Q: The target is a dehydrogenase from Bacteroidota: MKQQLTVTIVCIGTLLSFTKKNKTMEIEKIKNTITHNYVHGAFNETNIEAFKHTFHPEFSIINIQENGSFFLFTRDMWIDVLQKRKKDKSFDYSSIALTPKYKHVDITANKASVTLDLLLNDKVVYTDFLLLIKVEDDWKIVSKIYHEH

The starting nanobody, numbered sequentially along its chain, is: QVQLVESGGGLVQAGGSLRLSCAASGFTSSTPNMAWFRRAPGKEREFVAAISSSNGSTYYTDSVKGRFTISRDHAKNTVSLQMNSLRPEDTAVYYCAKLQQSAFMEYEGFLDYWGQGTRVTVSA

Predicted complex (target, then binder):
């Protein structure tokens, strides 16, 4: 009875510590994939394979024009932009060398939301709102809305 | 209430130059991302050049690089396209447009407003 109660208390404490550590690890995974595969992949390096790894096939940017019209900018459209940019020898990558500043990361089960600022030359140029789903062991970006400052 | 008015089109011989201007009105106090698109007879509209609001960076389609220059006058709220070394294939109606995003300028789905266009004809 004492040994079983002691084991129960230790297991509960170990489980709570393990759960907190896992959430911290998942937050770091999300930040790392966004920084490396989105910010560097899409903007800084034109790394199409890194982009494809992190962006879900059904991904879109949801854009609402000032006249109220909807436009969904799909993953395939973004890949087309990156392919054209990679072929352009004269493209000035310093004009899009963005750095991220994370404002919020929220995780519930296998879903997440992220708010970040993207900076060019220490000035905020975009604020992004990203939605993610964990597929197996990888976080995938499934949707984006944004504001350009 | 937003209006974009292009000007400066005309007839020019190959090798010549033209300067297009776009007057923008009805915007709030922010400086928008601006672009030029063109439509040649019988063809779809294509991206020509853009200028970013955030850092003034410029972007060009391959066929015009080194020949065309986009610029902005913040005080006059105008955007210009200097077109040098013009070729017959540059013949088109040129449109000024406001962009929502400077990174995906080739996609018309990110355009808020278009002007009525100004015609450029380049004779051989």
């Amino acid at each position: 009875m004492k040994q079983q109660l002691t084991v129960t208390i230790v297991c509960i404490g170990t489980l709570l510590s393990f759960t907190k550590k896992n959430k911290t690890m998942e937050i770091e995974k999300i930040k790392n994939t966004i920084t490396h595969n989105y910010v560097h992949g899409a903007f800084n390096e034109t790394n199409i394979e890194a982009f494809k790894h992190t962006f879900h096939p059904e991904f879109s940017i949801i854009n609402i024009q000032e006249n109220g019209s909807f436009f969904l900018f799909t993953r395939d459209m973004w890949i087309d932009v990156l392919q054209k940019r990679k072929k352009d020898k004269s493209f000035d990558y310093s004009s899009i060398a963005l750095t991220p500043k994370y404002k919020h990361v929220d995780i519930t089960a296998n879903k997440a939301s992220v708010t970040l600022d993207l900076l060019l030359n220490d000035k905020v140029v975009y604020t992004d709102f990203l939605l993610l789903i964990k597929v197996e062991d990888d976080w995938k970006i499934v949707s984006k809305i944004y504001h350009e400052h | 209430q937003v209006q974009l008015v292009e000007s400066g089109g005309g007839l020019v011989q190959a090798g010549g130059s033209l300067r297009l201007s776009c007057a923008a009105s009805g915007f709030t106090s922010s400086t928008p991302n601006m672009a030029w698109f063109r439509r040649a007879p019988g063809k779809e509209r294509e991206f020509v050049a853009a200028i970013s609001s955030s850092n003034g960076s410029t972007y060009y389609t391959d066929s015009v690089k080194g020949r065309f220059t986009i610029s902005r006058d913040h005080a006059k709220n105008t955007v210009s396209l200097q077109m040098n070394s013009l070729r017959p294939e540059d013949t088109a109606v040129y449109y000024c447009a406001k962009l929502q995003q400077s990174a995906f300028m080739e996609y018309e789905g990110f355009l808020d407003y278009w002007g009525q266009g100004t015609r450029v004809t380049v004779s051989a």

A: All structures and effects here come from comparing computed models of the interface, not from measurements.

Q: The first design is S54->D + S102->K + Y107->W. Nanobody S54 touches target V125, S102 hydrogen-bonds to target E148, and Y107 lies against target F71, F73, M77 and V81. What happens?

A: It is predicted to diminish binding, so the start remains the parent. No reliable pose emerges to show why.

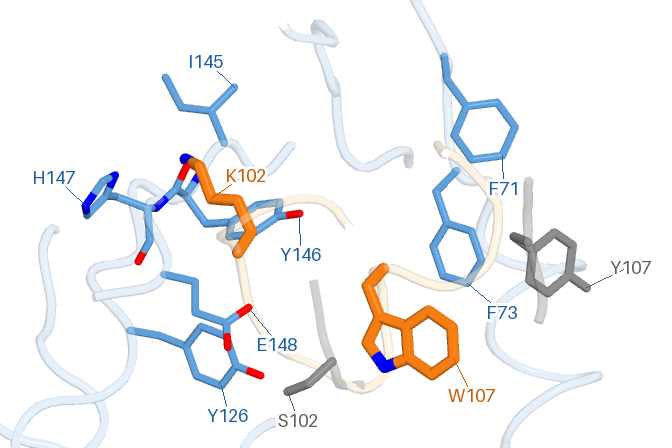
Y107->W and S102->K near target F71, F73 and E148, with old side chains gray, new ones orange and target residues blue. These views use one predicted model apiece and draw its polar contacts as dashes; some don't hold up in repeat predictions, and the text doesn't count them.

Q: What about Q101->H + S102->V + G109->N? Q101 touches target Y126 and Y146, S102 bonds to E148, and the G109 backbone bonds to N63 and Q65.

A: This is predicted to boost binding greatly and becomes the parent. The pose shifts: H101 meets target F43 and Y126, V102 meets I96, and N109 adds F71 while bonding to N63 and Q65. Better cover of hydrophobic surface may explain the gain, though no substitution is isolated.

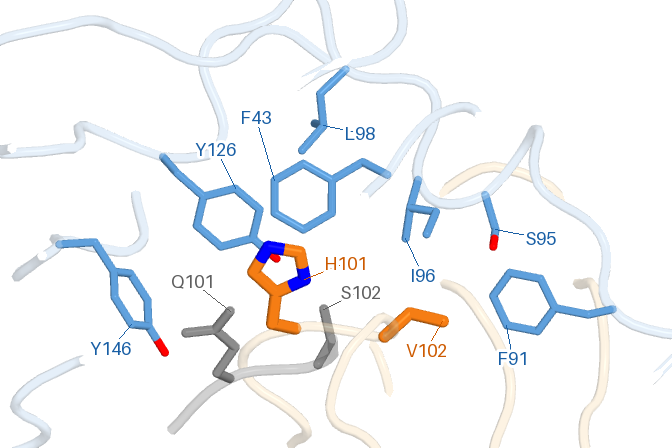
Q101->H and S102->V near target F43, I96 and Y126.

Q: And A103->Q + Y107->K? A103 touches target F43 and I96, its backbone bonding to R85, while Y107 covers the target's F73 patch.

A: The pair is predicted to diminish binding sharply, leaving no dependable pose. Long polar side chains probably suit these greasy surfaces poorly.

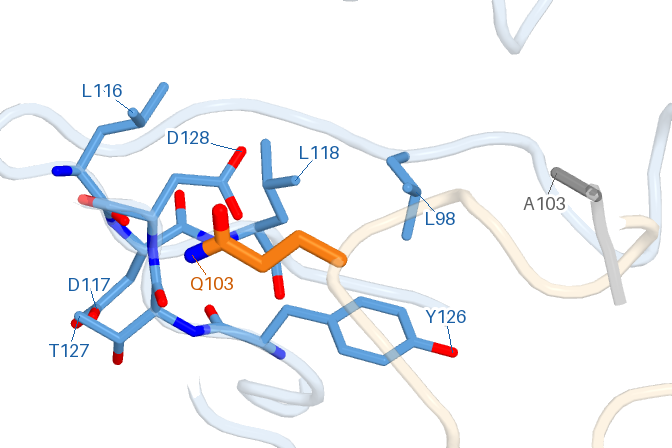
A103->Q with target L98, L118 and Y126.

Q: How does S52->H + A103->V + Y113->L fare? S52 grazes target S95, A103 sits against F43 and I96, and Y113 brushes E66.

A: It is predicted to diminish binding severely. The placement is uncertain, but branched valine may crowd a space that fits alanine.

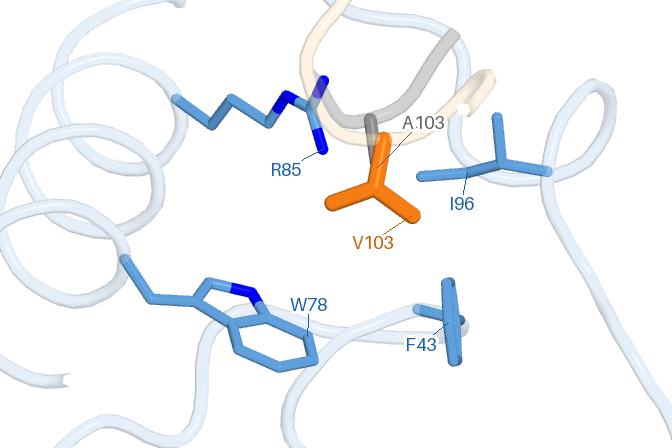
A103->V near target F43, R85 and I96.

Q: In F104->M + F110->L, the first ring contacts target I61, F73 and W78, and the second N63, F73 and Y146. What follows?

A: Replacing both is predicted to diminish binding greatly, with no settled pose. The replacements are still hydrophobic, which suggests that flat aromatic shape matters.

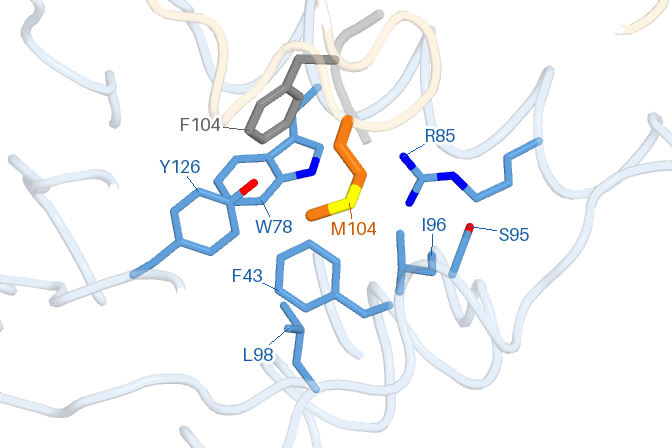
F104->M with target F43, W78 and I96.

Q: What of A103->V + F104->W, where the old residues touch target F43 and W78, respectively?

A: That is predicted to diminish binding steeply. No trustworthy pose results, perhaps because the two enlarged neighbors overfill the site.

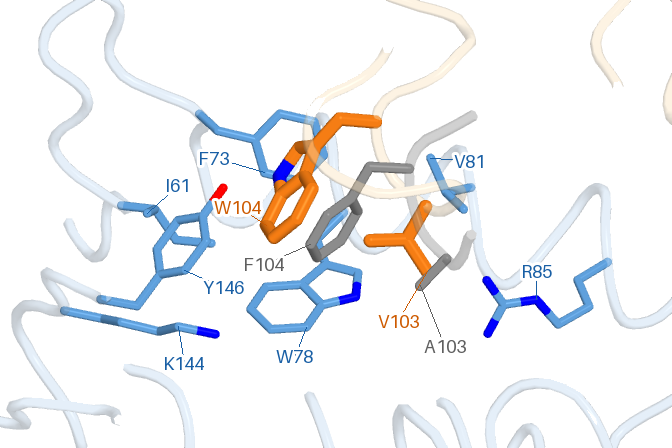
A103->V and F104->W near target I61, F73 and W78.

Q: Take S54->Y + M105->Y. In the parent, S54 touches target L120 and M105 touches target F91.

A: The design is predicted to boost binding and becomes the parent. Y54 lies against target L120 and V125 and hydrogen-bonds to E148 and the H149 backbone, while Y105 keeps the F91 contact. Tyrosine at 54 plausibly serves both hydrophobic and polar partners, though either substitution could contribute.

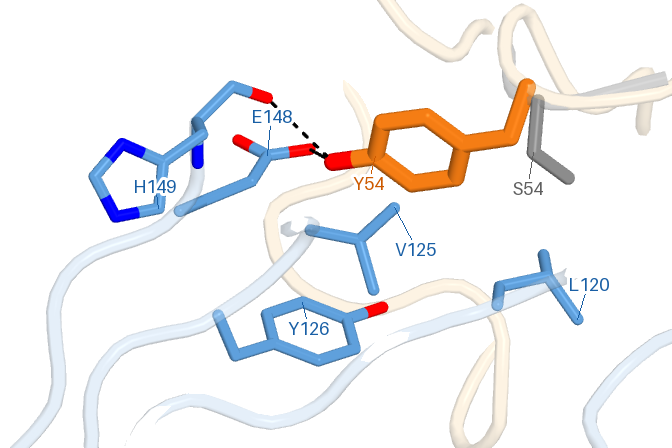
S54->Y near target L120, V125, E148 and H149.

Q: Y54->I + N55->G replaces that tyrosine and an asparagine bonded to the target's S95 backbone. What is the effect?

A: It is predicted to diminish binding. I54 touches target L120 and K123, and G55 has no lasting partner. The lost hydrogen bonds are a likely cause.

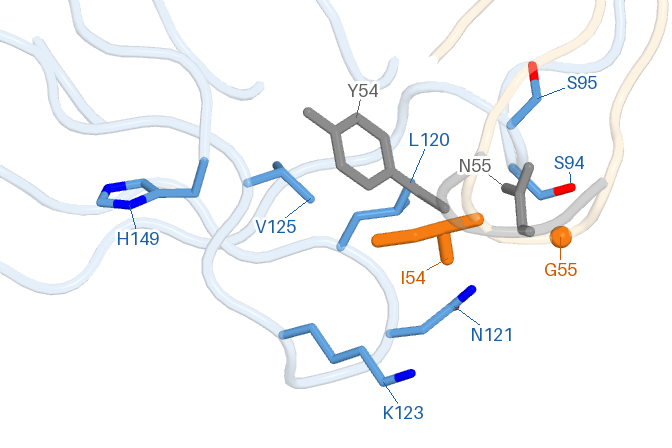
Y54->I and N55->G near target S95, L120 and K123.

Q: And A103->G + Y107->N? A103 contacts target F43 and R85, and Y107 rests on F73 and V81.

A: Together they are predicted to diminish binding heavily. No clear pose forms; removing a methyl and a ring may sacrifice packing, and glycine may loosen the loop.

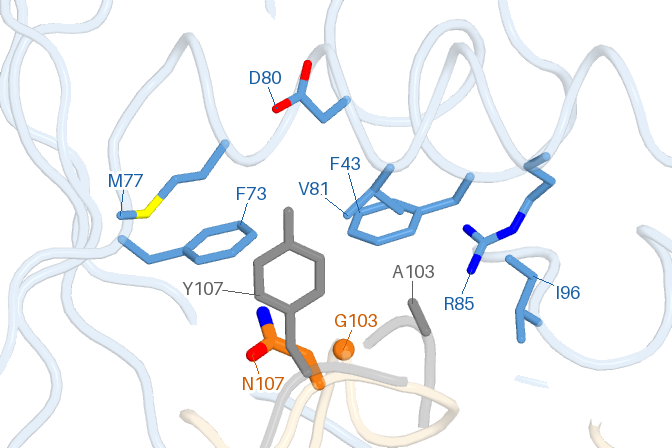
A103->G and Y107->N near target F43, F73 and V81.

Q: What about Y54->W + F104->Y? Y54 spans target L120, V125, E148 and H149, while F104 meets F73, W78 and V81.

A: This is predicted to diminish binding greatly, without a reliable pose. Tryptophan lacks tyrosine's hydroxyl, while a hydroxyl at 104 may be costly to bury.

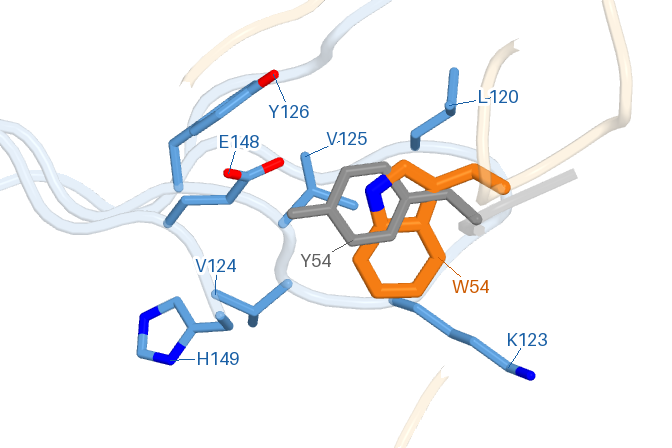
Y54->W near target L120, V125 and E148.

Q: Consider Y59->A + Q100->E. Y59 touches target F91 and bonds to S95, and the Q100 backbone bonds to target Y146.

A: These are predicted to diminish binding sharply. The pose is unresolved, but alanine gives up the ring, and glutamate might repel target E148.

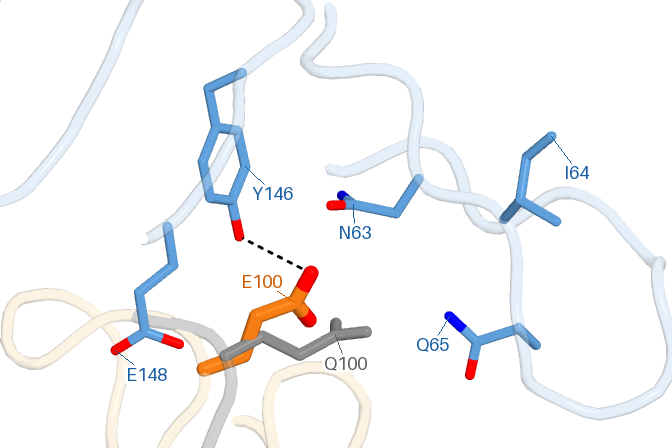
Q100->E near target Q65, Y146 and E148.

Q: How about K98->V + N109->F? K98 forms a salt bridge with target E148, and N109 leans on F71.

A: The pair is predicted to diminish binding severely, with no convincing placement. Losing the charge pair is one plausible reason.

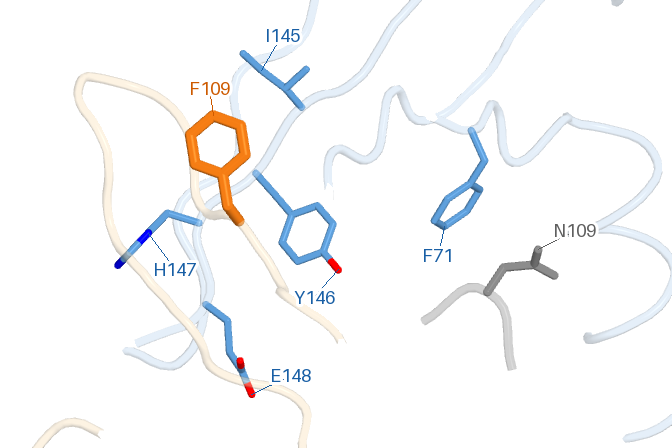
N109->F with target F71, Y146 and E148.

Q: And N55->T + F110->M? N55 bonds to the target's S95 backbone, and F110 touches F73 and Y146.

A: It is predicted to diminish binding. T55 touches target L120 instead, and M110 reaches N63, F71 and F73 but misses Y146. The new packing apparently cannot replace the hydrogen bond and ring.

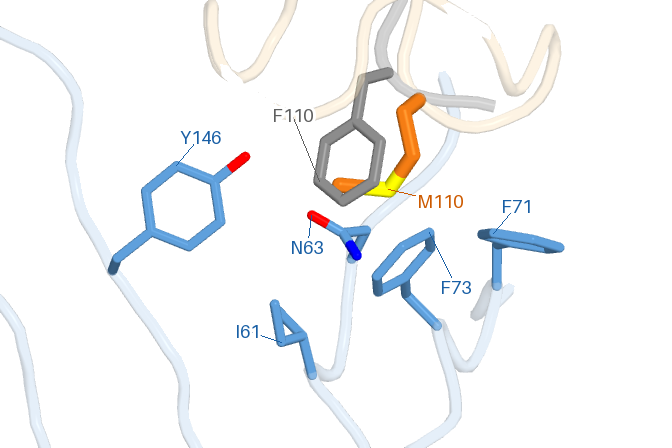
F110->M near target N63, F71, F73 and Y146.

Q: Y54->I + F110->L + D112->N changes the residues facing target V125, Y146 and E66, respectively. D112 also touches Q65. What results?

A: The trio is predicted to diminish binding greatly. I54 keeps its hydrophobic partners without the hydrogen bonds, L110 misses target Y146, and N112 only skims E66. These losses probably add up.

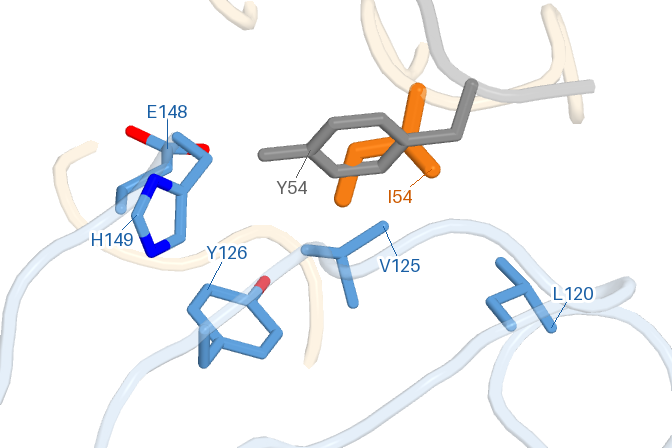
Y54->I near target L120, V125 and E148.

Q: What of S57->Y + L99->R + F110->L? S57 and L99 lightly touch target S95 and E148, respectively, and F110 meets F73 and Y146.

A: This is predicted to diminish binding steeply, with no firm pose to explain it. Every design carrying L110 fares badly, though it never comes alone.

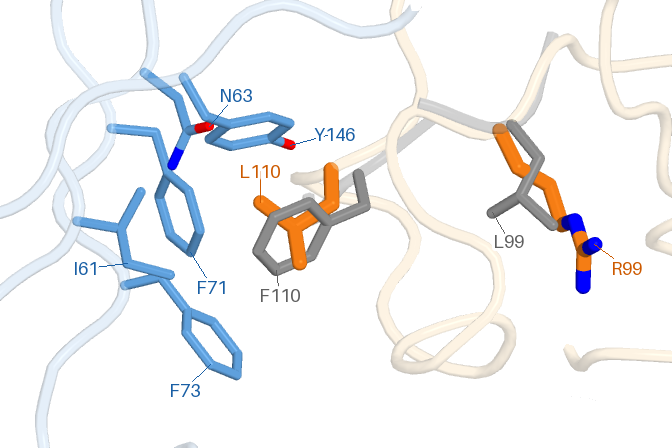
L99->R and F110->L with target N63, F73 and Y146.

Q: And Y59->T + Q100->W? Y59 contacts target F91 and S95, and the Q100 backbone holds Y146.

A: They are predicted to diminish binding heavily. The pose is uncertain; threonine may be too short, or tryptophan too bulky.

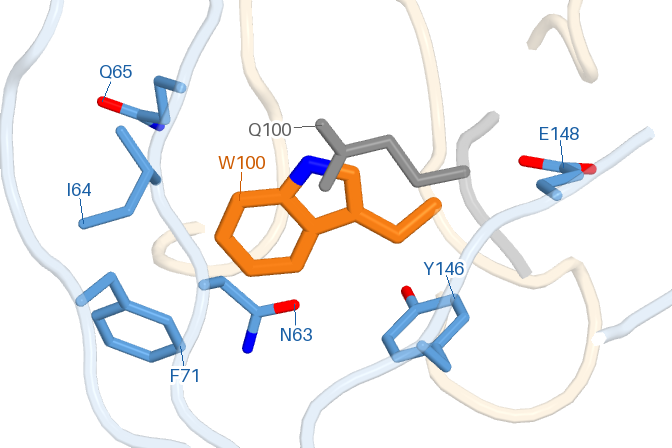
Q100->W near target N63, Q65 and Y146.

Q: Y59->L + F110->Y alters the rings against target F91 and F73. How does it fare?

A: It is predicted to diminish binding sharply, and no dependable pose emerges. Leucine's side chain cannot hydrogen-bond to target S95, and a hydroxyl at 110 may fit poorly.

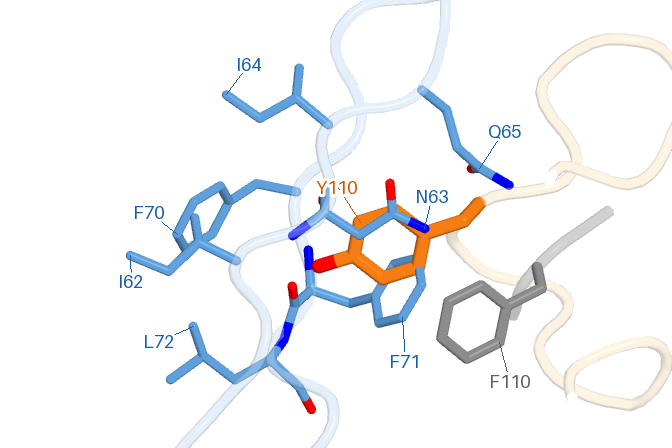
F110->Y with target N63, Q65 and F71.

Q: What about Y107->H + D112->S? Y107 rests on target F73 and V81, while D112 touches Q65 and bonds to the E66 backbone.

A: This is predicted to boost binding and becomes the parent. H107 keeps both partners, S112 touches target E66, and the nanobody's Y113 backbone gains a bond to E66. Nanobody K65 also regains a salt bridge with target D88. A smaller ring seems sufficient at 107, and removing a negative charge beside E66 may help, although the design with neutral N112 fares badly alongside its other substitutions.

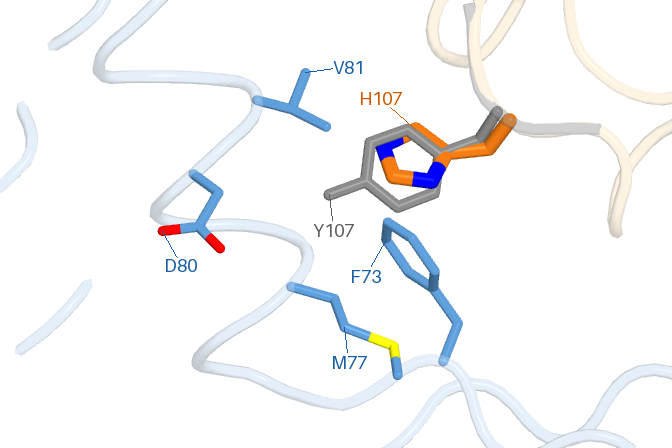
Y107->H near target F73, M77 and V81.

Q: Which design is best overall?

A: That one, which carries S54->Y + Q101->H + S102->V + M105->Y + Y107->H + G109->N + D112->S and is predicted to bind far better than the start: QVQLVESGGGLVQAGGSLRLSCAASGFTSSTPNMAWFRRAPGKEREFVAAISSYNGSTYYTDSVKGRFTISRDHAKNTVSLQMNSLRPEDTAVYYCAKLQHVAFYEHENFLSYWGQGTRVTVSA

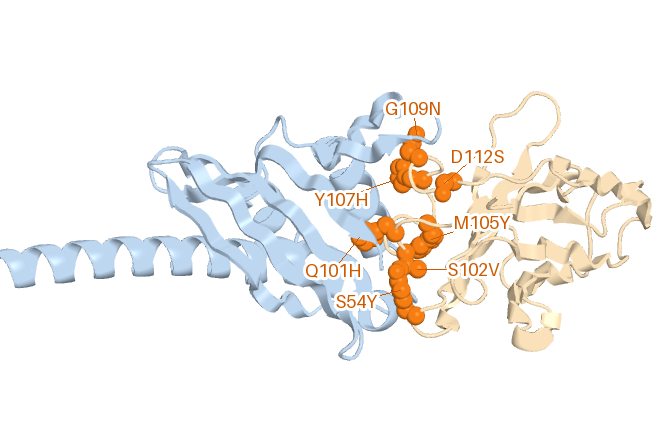
The whole complex, with the target pale blue, the nanobody pale orange and side chains that differ from the start as orange spheres.

Q: What does this target want from a binder?

A: The predictions favor a CDR3 loop that fits closely over the target's aromatic surface. That means H101 and a small A103 against target F43, phenylalanines at 104 and 110 around target F73, and histidine or tyrosine at 107. In CDR2, they favor tyrosines at 54 and 59, which both pack and hydrogen-bond, along with asparagine at 55. The target's acidic E148 suits a lysine at 98, and its E66 accepts a small, neutral serine at 112.

They disfavor resizing 103, replacing either phenylalanine even with another aromatic, and stripping hydrogen-bonding groups from CDR2. Since the substitutions all come in combinations, each preference at a single position remains an inference.